Engineer: The target is a YlxR family protein from Anaerolineae: MSGPTKRSRRPKHVPQRTCVVCREKTDKRQLTRIVYNDDVGVVVDPTGKLHGRGAYLCRKPTCWQKMAQGTVLDHALRTAIPPETKAELLHHYQTRLAIQPESVTGG

The starting binder is a nanobody: QVQLQESGGGLVQAGGSLRLSCAASGTSFSSYDMGWYRQAPGKQREWVAGISYDGKTNYADFVKGRFTISRDNAKNTVFLQMNSLKPEDTAVYYCNRLRVTPDWARSPWGKGTQVTVSS

Here is the predicted structure of the unmutated complex.
Amino acid sequence: MSGPTKRSRRPKHVPQRTCVVCREKTDKRQLTRIVYNDDVGVVVDPTGKLHGRGAYLCRKPTCWQKMAQGTVLDHALRTAIPPETKAELLHHYQTRLAIQPESVTGG
Amino acid sequence: QVQLQESGGGLVQAGGSLRLSCAASGTSFSSYDMGWYRQAPGKQREWVAGISYDGKTNYADFVKGRFTISRDNAKNTVFLQMNSLKPEDTAVYYCNRLRVTPDWARSPWGKGTQVTVSS
Repeated sequence: MSGPTKRSRRPKHVPQRTCVVCREKTDKRQLTRIVYNDDVGVVVDPTGKLHGRGAYLCRKPTCWQKMAQGTVLDHALRTAIPPETKAELLHHYQTRLAIQPESVTGG
Repeated sequence: QVQLQESGGGLVQAGGSLRLSCAASGTSFSSYDMGWYRQAPGKQREWVAGISYDGKTNYADFVKGRFTISRDNAKNTVFLQMNSLKPEDTAVYYCNRLRVTPDWARSPWGKGTQVTVSS
């Protein structure tokens, strides 16, 4: 006596990704996606909609500093990343992405 | 679409100062993160300084302490105050939107402004 098994419930899972620097796995909404493609080069992908090879970085400042000083991101994106692009990524993180206690916002 | 025009370069003796300007046309300048870049002959273009839409600044290590980036949103202008200039600062200087955001391809490079520092 065999019949179709009851269909499994709709999958419920939280998408998780690994920070390429510290290797910690967390909810991808806590991570920043950086993408490479031929059209735009290496850019931050805040919407997750850009096509291309992607890598994730967590919110820790030390991970972004290590990214800027090394080649972990180059390996993850399979492209050589110019030093100025890494410096721009770090600047973008420090000014737009870091979730630190509020500092003085005026000059 | 943003159009950019750099000015303020020139010939200056080592130890001198220059103030570069970047006039932006078009809409939404106040929402842009902006940067200064430079390219010396035979070298790759390099980022010099950045300023976010809300005025937060960062600098490349080689110019920190000597250069100050600022902006005036009412005039759609970004500035680079360069003090204690060295011959190694000789380059064409460019401004642009921060190039690691997905809209950078719509902001082509301007002609730049030549800075020449003599010893």

How does it sit?

Analyst: None of these binders was made or tested, so structures and binding effects alike are predictions. Numbering is sequential along each chain, without an antibody scheme.

The nanobody lies along a target helix. Its framework Trp47 rests on target Glu84, Ala87, Glu88 and His91, and its Tyr37 hydrogen-bonds to Glu88. CDR1 and CDR2 meet the helix from His91 to Arg96. CDR3 touches both the helix and a neighboring target strand, at Val40 and Val44. This design is our first template.

Engineer: Binder Asp33 forms a salt bridge with target Arg96, Ile51 grazes target His91, and Asn58 hydrogen-bonds to target His91 and Gln94. Asp33 to His, Ile51 to Leu and Asn58 to Asp: good idea or bad idea?

Analyst: Bad idea; predicted binding drops sharply, with no reliable pose. Losing the salt bridge is a plausible cause, though three mutations share the blame.

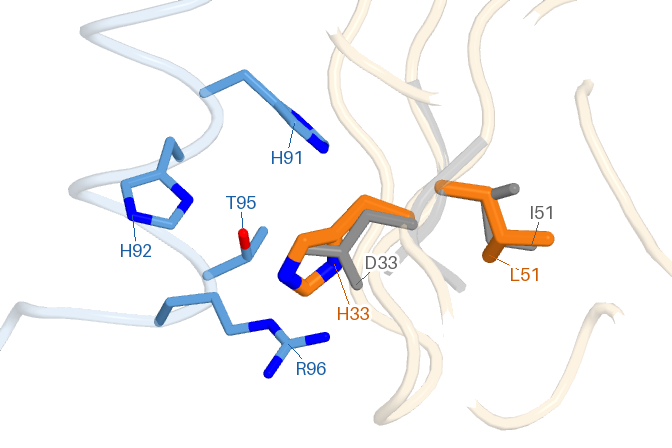
Asp33 to His and Ile51 to Leu, overlaid on the template's pose, with old side chains gray, new ones orange, and target His91, His92, Thr95 and Arg96 blue. In every panel, a dashed line is a polar contact in that particular model; the text follows the consensus of the predictions, so the two can differ.

Engineer: I'm thinking about Asp33 to Tyr and Asn58 to Ser, at those same polar contacts. Worth it?

Analyst: Probably not; binding is predicted to fall steeply, and the binder finds no convincing placement. Tyrosine lacks the negative charge, and serine may be too short to replace asparagine's hydrogen bonds.

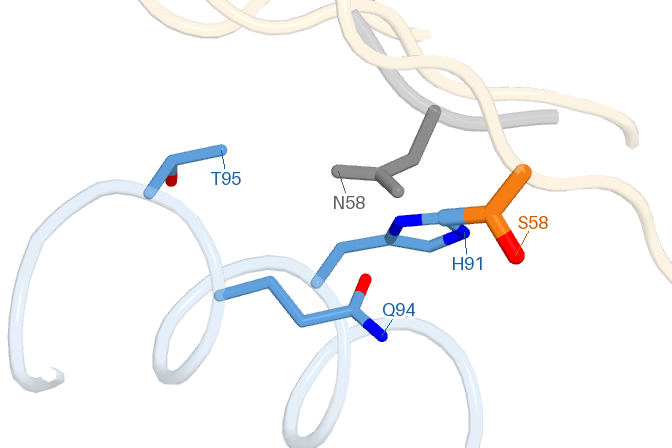
Asn58 to Ser beside target His91, Gln94 and Thr95.

Engineer: Binder Ser31 and Tyr53 both touch target Arg96. In CDR3, Val100 pairs backbones with target Val44 and nestles against target Glu88, Leu89 and His92. What would you expect from Ser31 to Leu, Tyr53 to Lys and Val100 to Ile?

Analyst: Expect much weaker binding, likely. There is no dependable pose to read, but lysine beside the positive target Arg96 could be repelled.

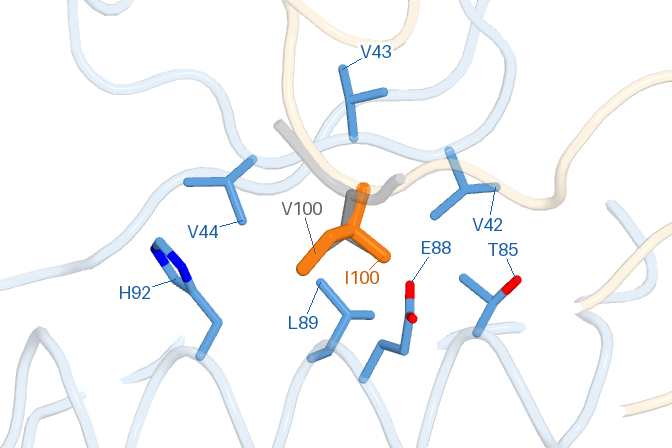
Val100 to Ile among target Val44, Glu88, Leu89 and His92.

Engineer: Should Asp33 to Gln with Thr57 to Ser be avoided? The aspartate holds the salt bridge, while the threonine only brushes target His91.

Analyst: Yes, predicted binding drops greatly, leaving no trustworthy pose. Since the threonine hardly touches, I suspect the lost charge: glutamine can hydrogen-bond but cannot form an ion pair.

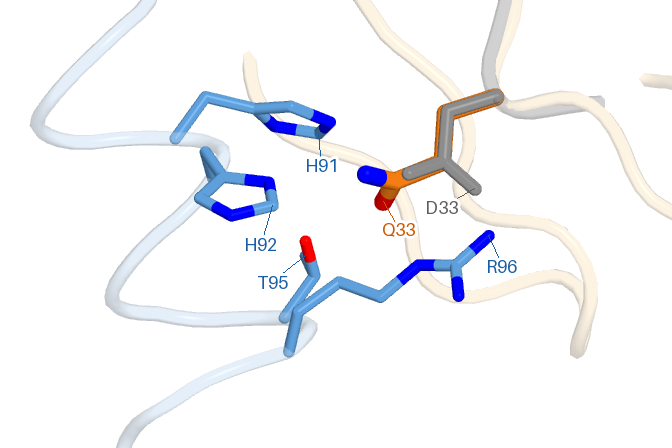
Asp33 to Gln, overlaid on the template's pose near target His91 and Arg96.

Engineer: Binder Lys56 leans on target Thr95, and Ser107 has no lasting contact. What do Lys56 to Ile and Ser107 to Gly do to the strength of the complex?

Analyst: They weaken it greatly in the prediction, and the placement is uncertain. The contacts don't explain so large a loss, though glycine might loosen CDR3.

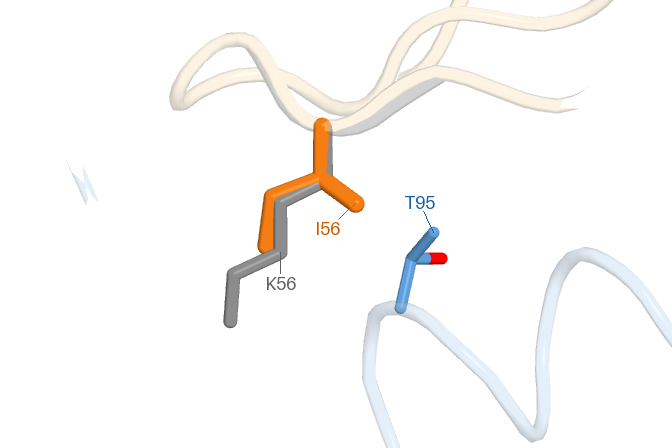
Lys56 to Ile, overlaid on the template's pose beside target Thr95.

Engineer: Binder Tyr53 rests on target Arg96, and Pro102 skims target Val40, Val43, Val44 and Leu50. Tyr53 to Pro with Pro102 to Ala: good idea or bad?

Analyst: Good idea, predicted affinity rises, and both mutations enter the template. Pro53 still rests on target Arg96, while Ala102 makes no steady contact. Binder Asp33 gains a hydrogen bond to target His91, and Ser31 loses its backbone bond to target Arg96. Proline restricts the backbone, so either mutation may help by reshaping its loop.

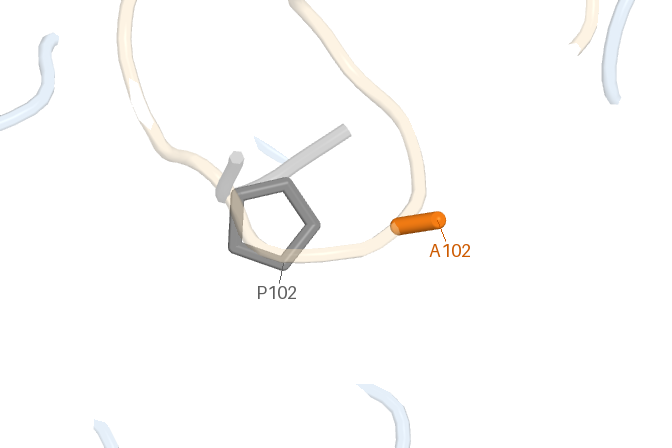
Pro102 to Ala, with the old binder overlaid on the new pose.

Engineer: Binder Asp33 now holds target His91 and Arg96, and Asn58 still bonds to target His91 and Gln94. Is Asp33 to Gln with Asn58 to Thr worth it?

Analyst: Probably not; a large fall in binding is predicted, with no clear pose. This variant again removes the acid facing target Arg96, which is the likeliest cause.

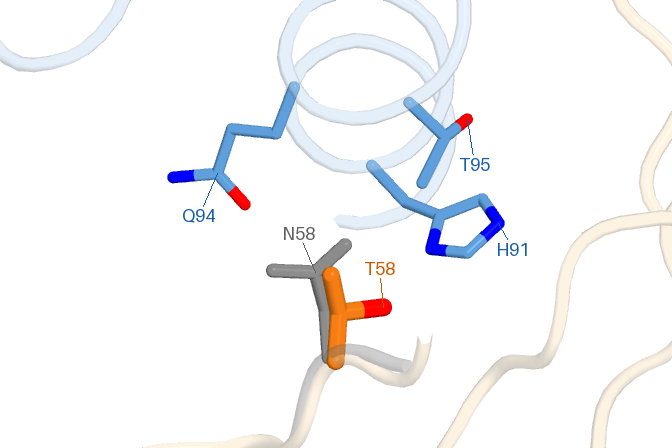
Asn58 to Thr, overlaid on the template's pose near target His91, Gln94 and Thr95.

Engineer: Binder Pro53 contacts target Arg96, and Lys56 contacts target Thr95. What would you expect from Pro53 to Tyr with Lys56 to Ile?

Analyst: Expect weaker binding, likely. Both new residues keep those partners, but elsewhere binder Trp47 loses target His91, Val100 loses target Leu89, and Arg99 loses its backbone bond to target Glu88. Isoleucine at 56 now appears in two weaker variants, so its branched shape may be unsuitable, though neither isolates it.

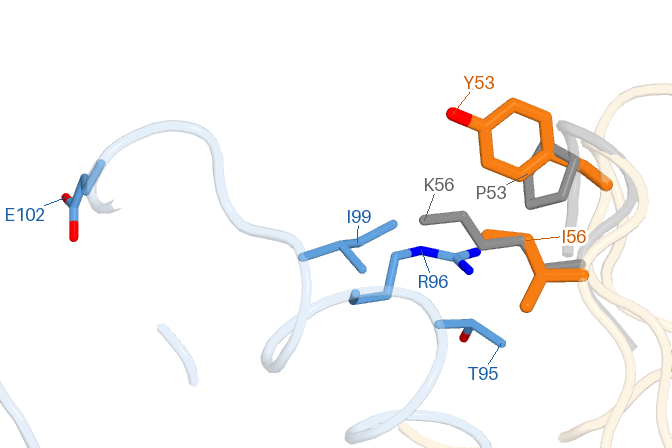
Lys56 to Ile and Pro53 to Tyr near target Thr95 and Arg96.

Engineer: Binder Leu98 lies against target Glu88 and His91, and Trp104 against target Val43. Should Leu98 to Lys and Trp104 to Leu, with Asp33 to Gln at the salt bridge, be avoided?

Analyst: Yes, modelled binding drops steeply and no credible pose remains. Removing the salt bridge, putting a charge in a packed site and shrinking an aromatic contact could each contribute.

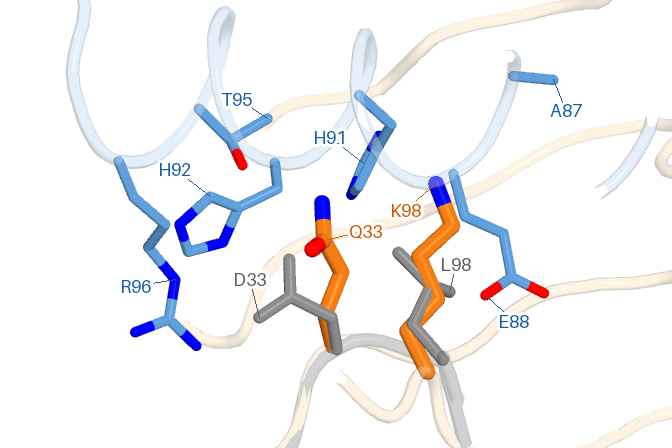
Asp33 to Gln and Leu98 to Lys, overlaid on the template's pose near target Glu88, His91 and Arg96.

Engineer: What do Asp33 to Glu, Asn58 to Thr and Thr101 to Pro do to the complex? The first two positions bond to the target helix, while Thr101 has no regular partner.

Analyst: They are predicted to weaken it greatly, with no settled pose. Glutamate keeps the charge, so either its extra length matters or the other mutations do harm, perhaps by proline bending CDR3.

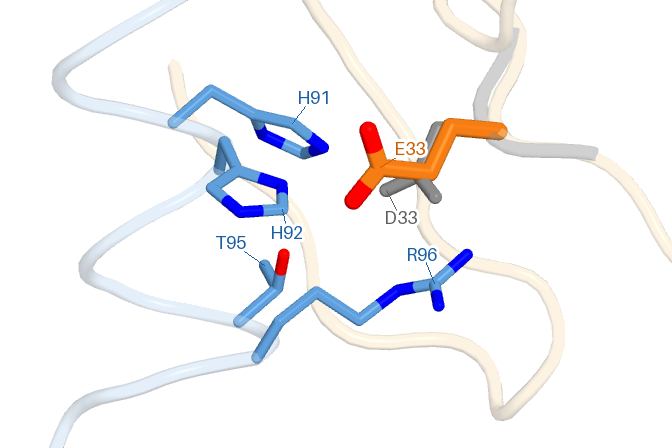
Asp33 to Glu, overlaid on the template's pose near target His91 and Arg96.

Engineer: Binder Ile51 grazes target His91, Pro53 meets target Arg96, and Arg99 bonds through its backbone to target Glu88. Ile51 to Ser, Pro53 to Ile and Arg99 to Thr: good idea or bad?

Analyst: Bad idea; computed binding drops sharply, and the pose is unresolved. Serine may remove hydrophobic support beneath CDR2, and branched threonine may disturb the CDR3 backbone.

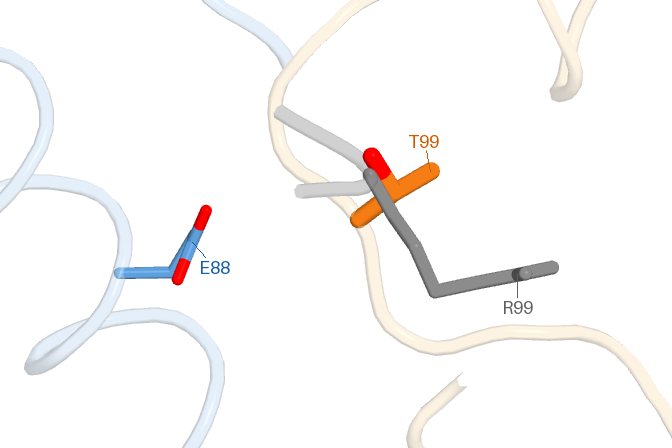
Arg99 to Thr beside target Glu88.

Engineer: Binder Val100 bonds through its backbone to target Val44 and Glu88 and also touches Leu89, while binder Thr101 has no steady partner. Is Val100 to Ile with Thr101 to Tyr worth it?

Analyst: Probably, yes. A large gain in binding is predicted, and this becomes the template. Ile100 keeps those contacts and reaches target His92, which Tyr101 also lies against and hydrogen-bonds to. Binder Ala105 now meets target Val40, and Arg106 bonds to the backbone of target Asp39. The larger side chains probably fill space around the histidine, though their contributions can't be separated.

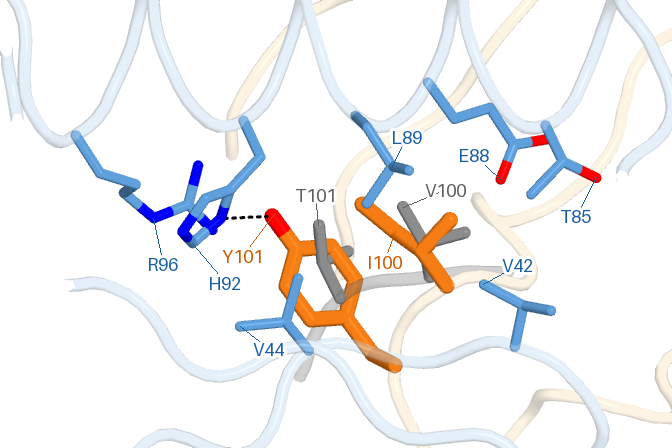
Val100 to Ile and Thr101 to Tyr with target Val44, Glu88, Leu89 and His92.

Engineer: Binder Ser28 has no stable contact, Asn58 now rests on target His91 and Gln94, and Tyr101 holds target His92. What would you expect from Ser28 to Ile, Asn58 to Thr and Tyr101 to Leu?

Analyst: Expect roughly unchanged binding, so the template stays. Ile28 remains unengaged, Thr58 keeps both partners and hydrogen-bonds to target His91, and Leu101 only brushes target Val43. A gain may offset a loss, or the tyrosine may be dispensable. Threonine looks tolerable at 58, which points to its companion mutations in the earlier losses.

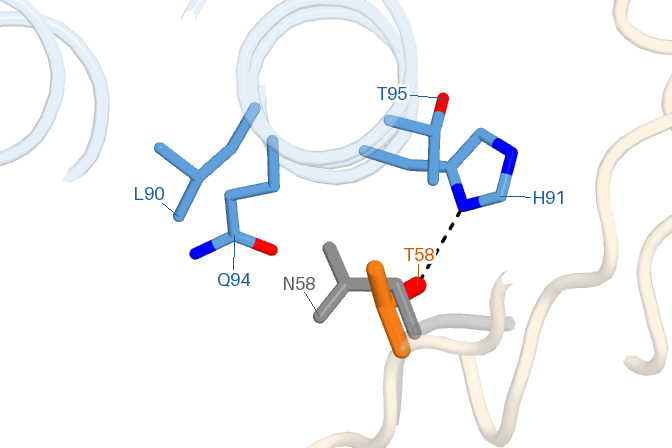
Asn58 to Thr with target Leu90, His91, Gln94 and Thr95.

Engineer: Should Arg99 to Thr with Tyr101 to Glu be avoided? Those binder residues bond to target Glu88 and His92, respectively.

Analyst: Yes, predicted binding drops heavily, with no reliable placement. Threonine at 99 is again suspect, and swapping a positive charge for a negative one in this loop may repel target Glu88.

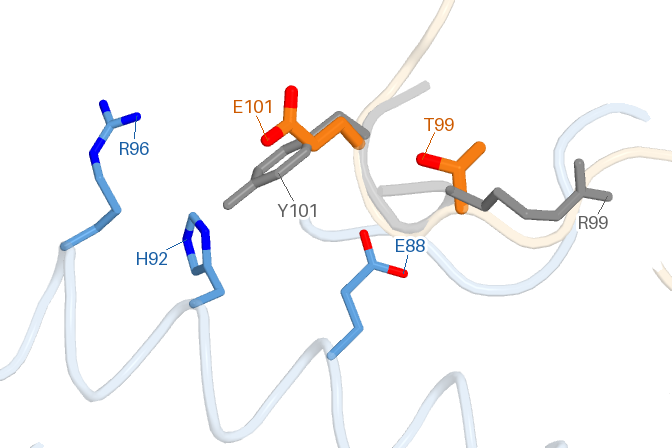
Arg99 to Thr and Tyr101 to Glu near target Glu88, His92 and Arg96.

Engineer: Binder Leu98 sits against target Glu88 and His91, and Tyr101 against target His92. What do Leu98 to Lys and Tyr101 to Ala do to the complex?

Analyst: They weaken it greatly in the prediction, and no firm pose emerges. Alanine gives up the ring's contacts, and burying lysine may cost more than the nearby target glutamate repays.

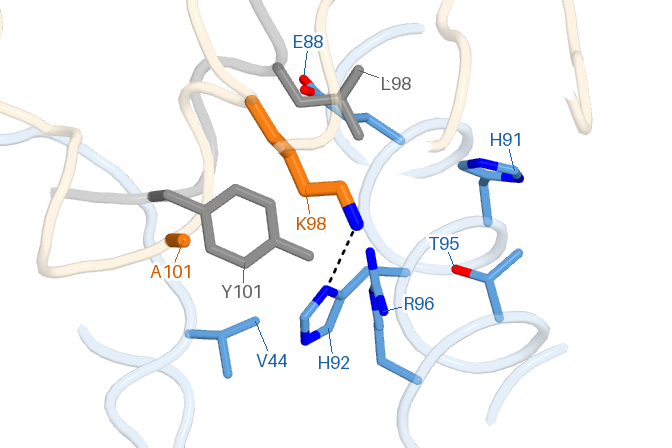
Leu98 to Lys and Tyr101 to Ala near target Glu88, His91 and His92.

Engineer: Binder Tyr59 has no steady contact, Arg99 bonds to target Glu88, and Ile100 sits between the target's helix and strand. Tyr59 to Leu, Arg99 to His and Ile100 to Tyr: good idea or bad?

Analyst: Bad idea; modelled binding drops. His99 touches target Val43 but loses the Glu88 bond. Tyr100 keeps the strand pairing and hydrogen-bonds to target Arg96, yet gives up target Leu89 and its own backbone bond to Glu88. Binder Ala105 and Arg106 lose their contacts, although Tyr101 and Ala102 gain some. The bulky ring may be displacing the loop.

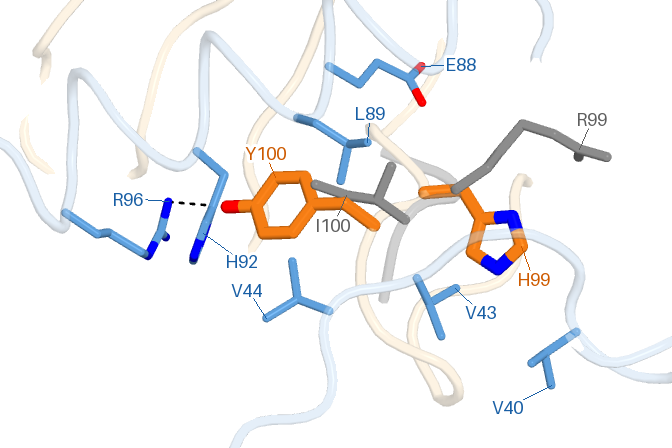
Ile100 to Tyr and Arg99 to His among target Val43, Val44, Glu88, His92 and Arg96.

Engineer: In this template, Pro53 only grazes target Arg96, Arg99 has its backbone bond to target Glu88, and Asp103 has no regular partner. Are Pro53 to Tyr, Arg99 to Lys and Asp103 to Glu worth it?

Analyst: Probably, yes. A gain in binding is predicted, and all three join the template. Tyr53 lies against target Arg96, Lys99 keeps the backbone bond, and Glu103 stays unengaged. Binder Lys56 adds a hydrogen bond to the backbone of target Thr95. An aromatic ring suits arginine's flat end, but the same reversal appeared in a weaker variant, so any benefit probably depends on its surroundings.

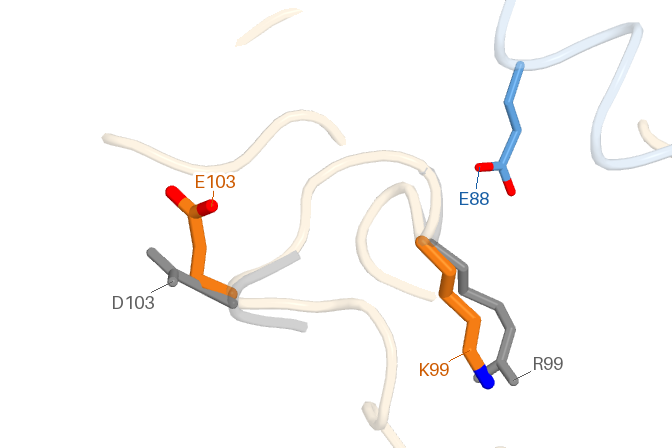
Arg99 to Lys and Asp103 to Glu, shown with target Glu88.

Engineer: Binder Lys56 holds target Thr95, and Ala102 skims target Val40, Val43 and Leu50. What would you expect from Lys56 to Gly with Ala102 to Val?

Analyst: Expect about the same binding, so neither is kept. Gly56 barely reaches target His91 and Thr95, while Val102 settles against target Val40 and Leu50. The added hydrophobic contact may balance the lost hydrogen bond.

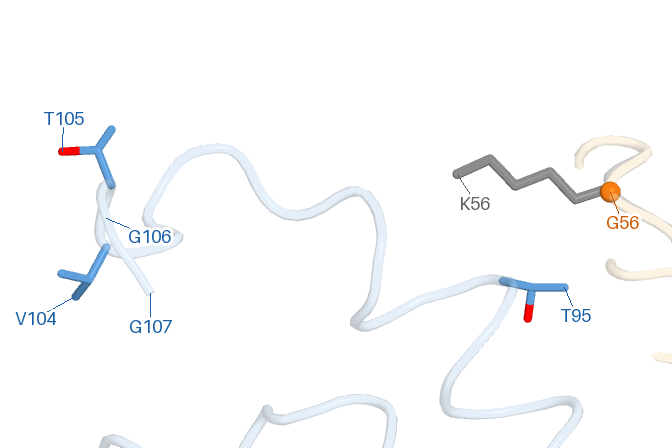
Lys56 to Gly near target Thr95, Val104 and Thr105.

Engineer: Which design is best overall?

Analyst: The template that took in Pro53 to Tyr, Arg99 to Lys and Asp103 to Glu: QVQLQESGGGLVQAGGSLRLSCAASGTSFSSYDMGWYRQAPGKQREWVAGISYDGKTNYADFVKGRFTISRDNAKNTVFLQMNSLKPEDTAVYYCNRLKIYAEWARSPWGKGTQVTVSS

It is predicted to bind far better than the start, with a confidently modelled interface. Position 53 is tyrosine again, so every net mutation lies in CDR3: Arg99 to Lys, Val100 to Ile, Thr101 to Tyr, Pro102 to Ala and Asp103 to Glu.

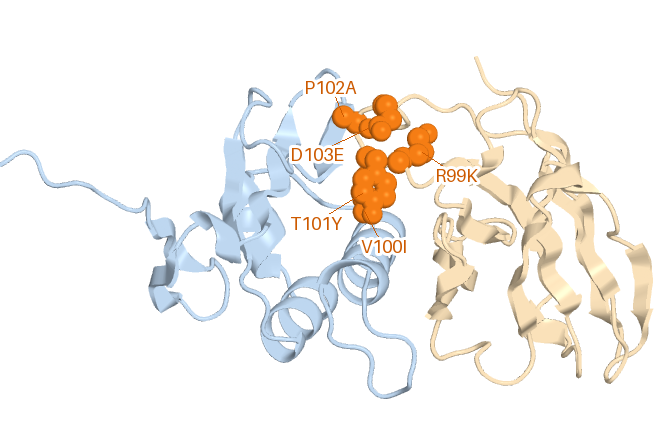
The whole final complex, with the target pale blue, the binder pale orange and side chains that differ from the start as orange spheres.

Engineer: So what does this target want from a binder?

Analyst: The predictions favor gripping its helix and strand together. Along the helix, they favor binder Asp33 opposite target Arg96, aromatic Tyr37 and Trp47, hydrophobic Leu98, and a small polar residue at 58, asparagine or threonine, facing target His91. Tyrosine or proline can serve at 53.

In CDR3, they favor lysine or arginine at 99, and isoleucine at 100 pairing backbones with target Val44. Tyrosine or leucine fits at 101 and alanine or valine at 102, while Arg106 forms a salt bridge with target Asp39.

They disfavor variants that replace Asp33 or carry isoleucine at 56, lysine at 98, threonine at 99, tyrosine at 100, or glutamate or alanine at 101. Each of those came with other mutations, so the individual warnings remain inferences.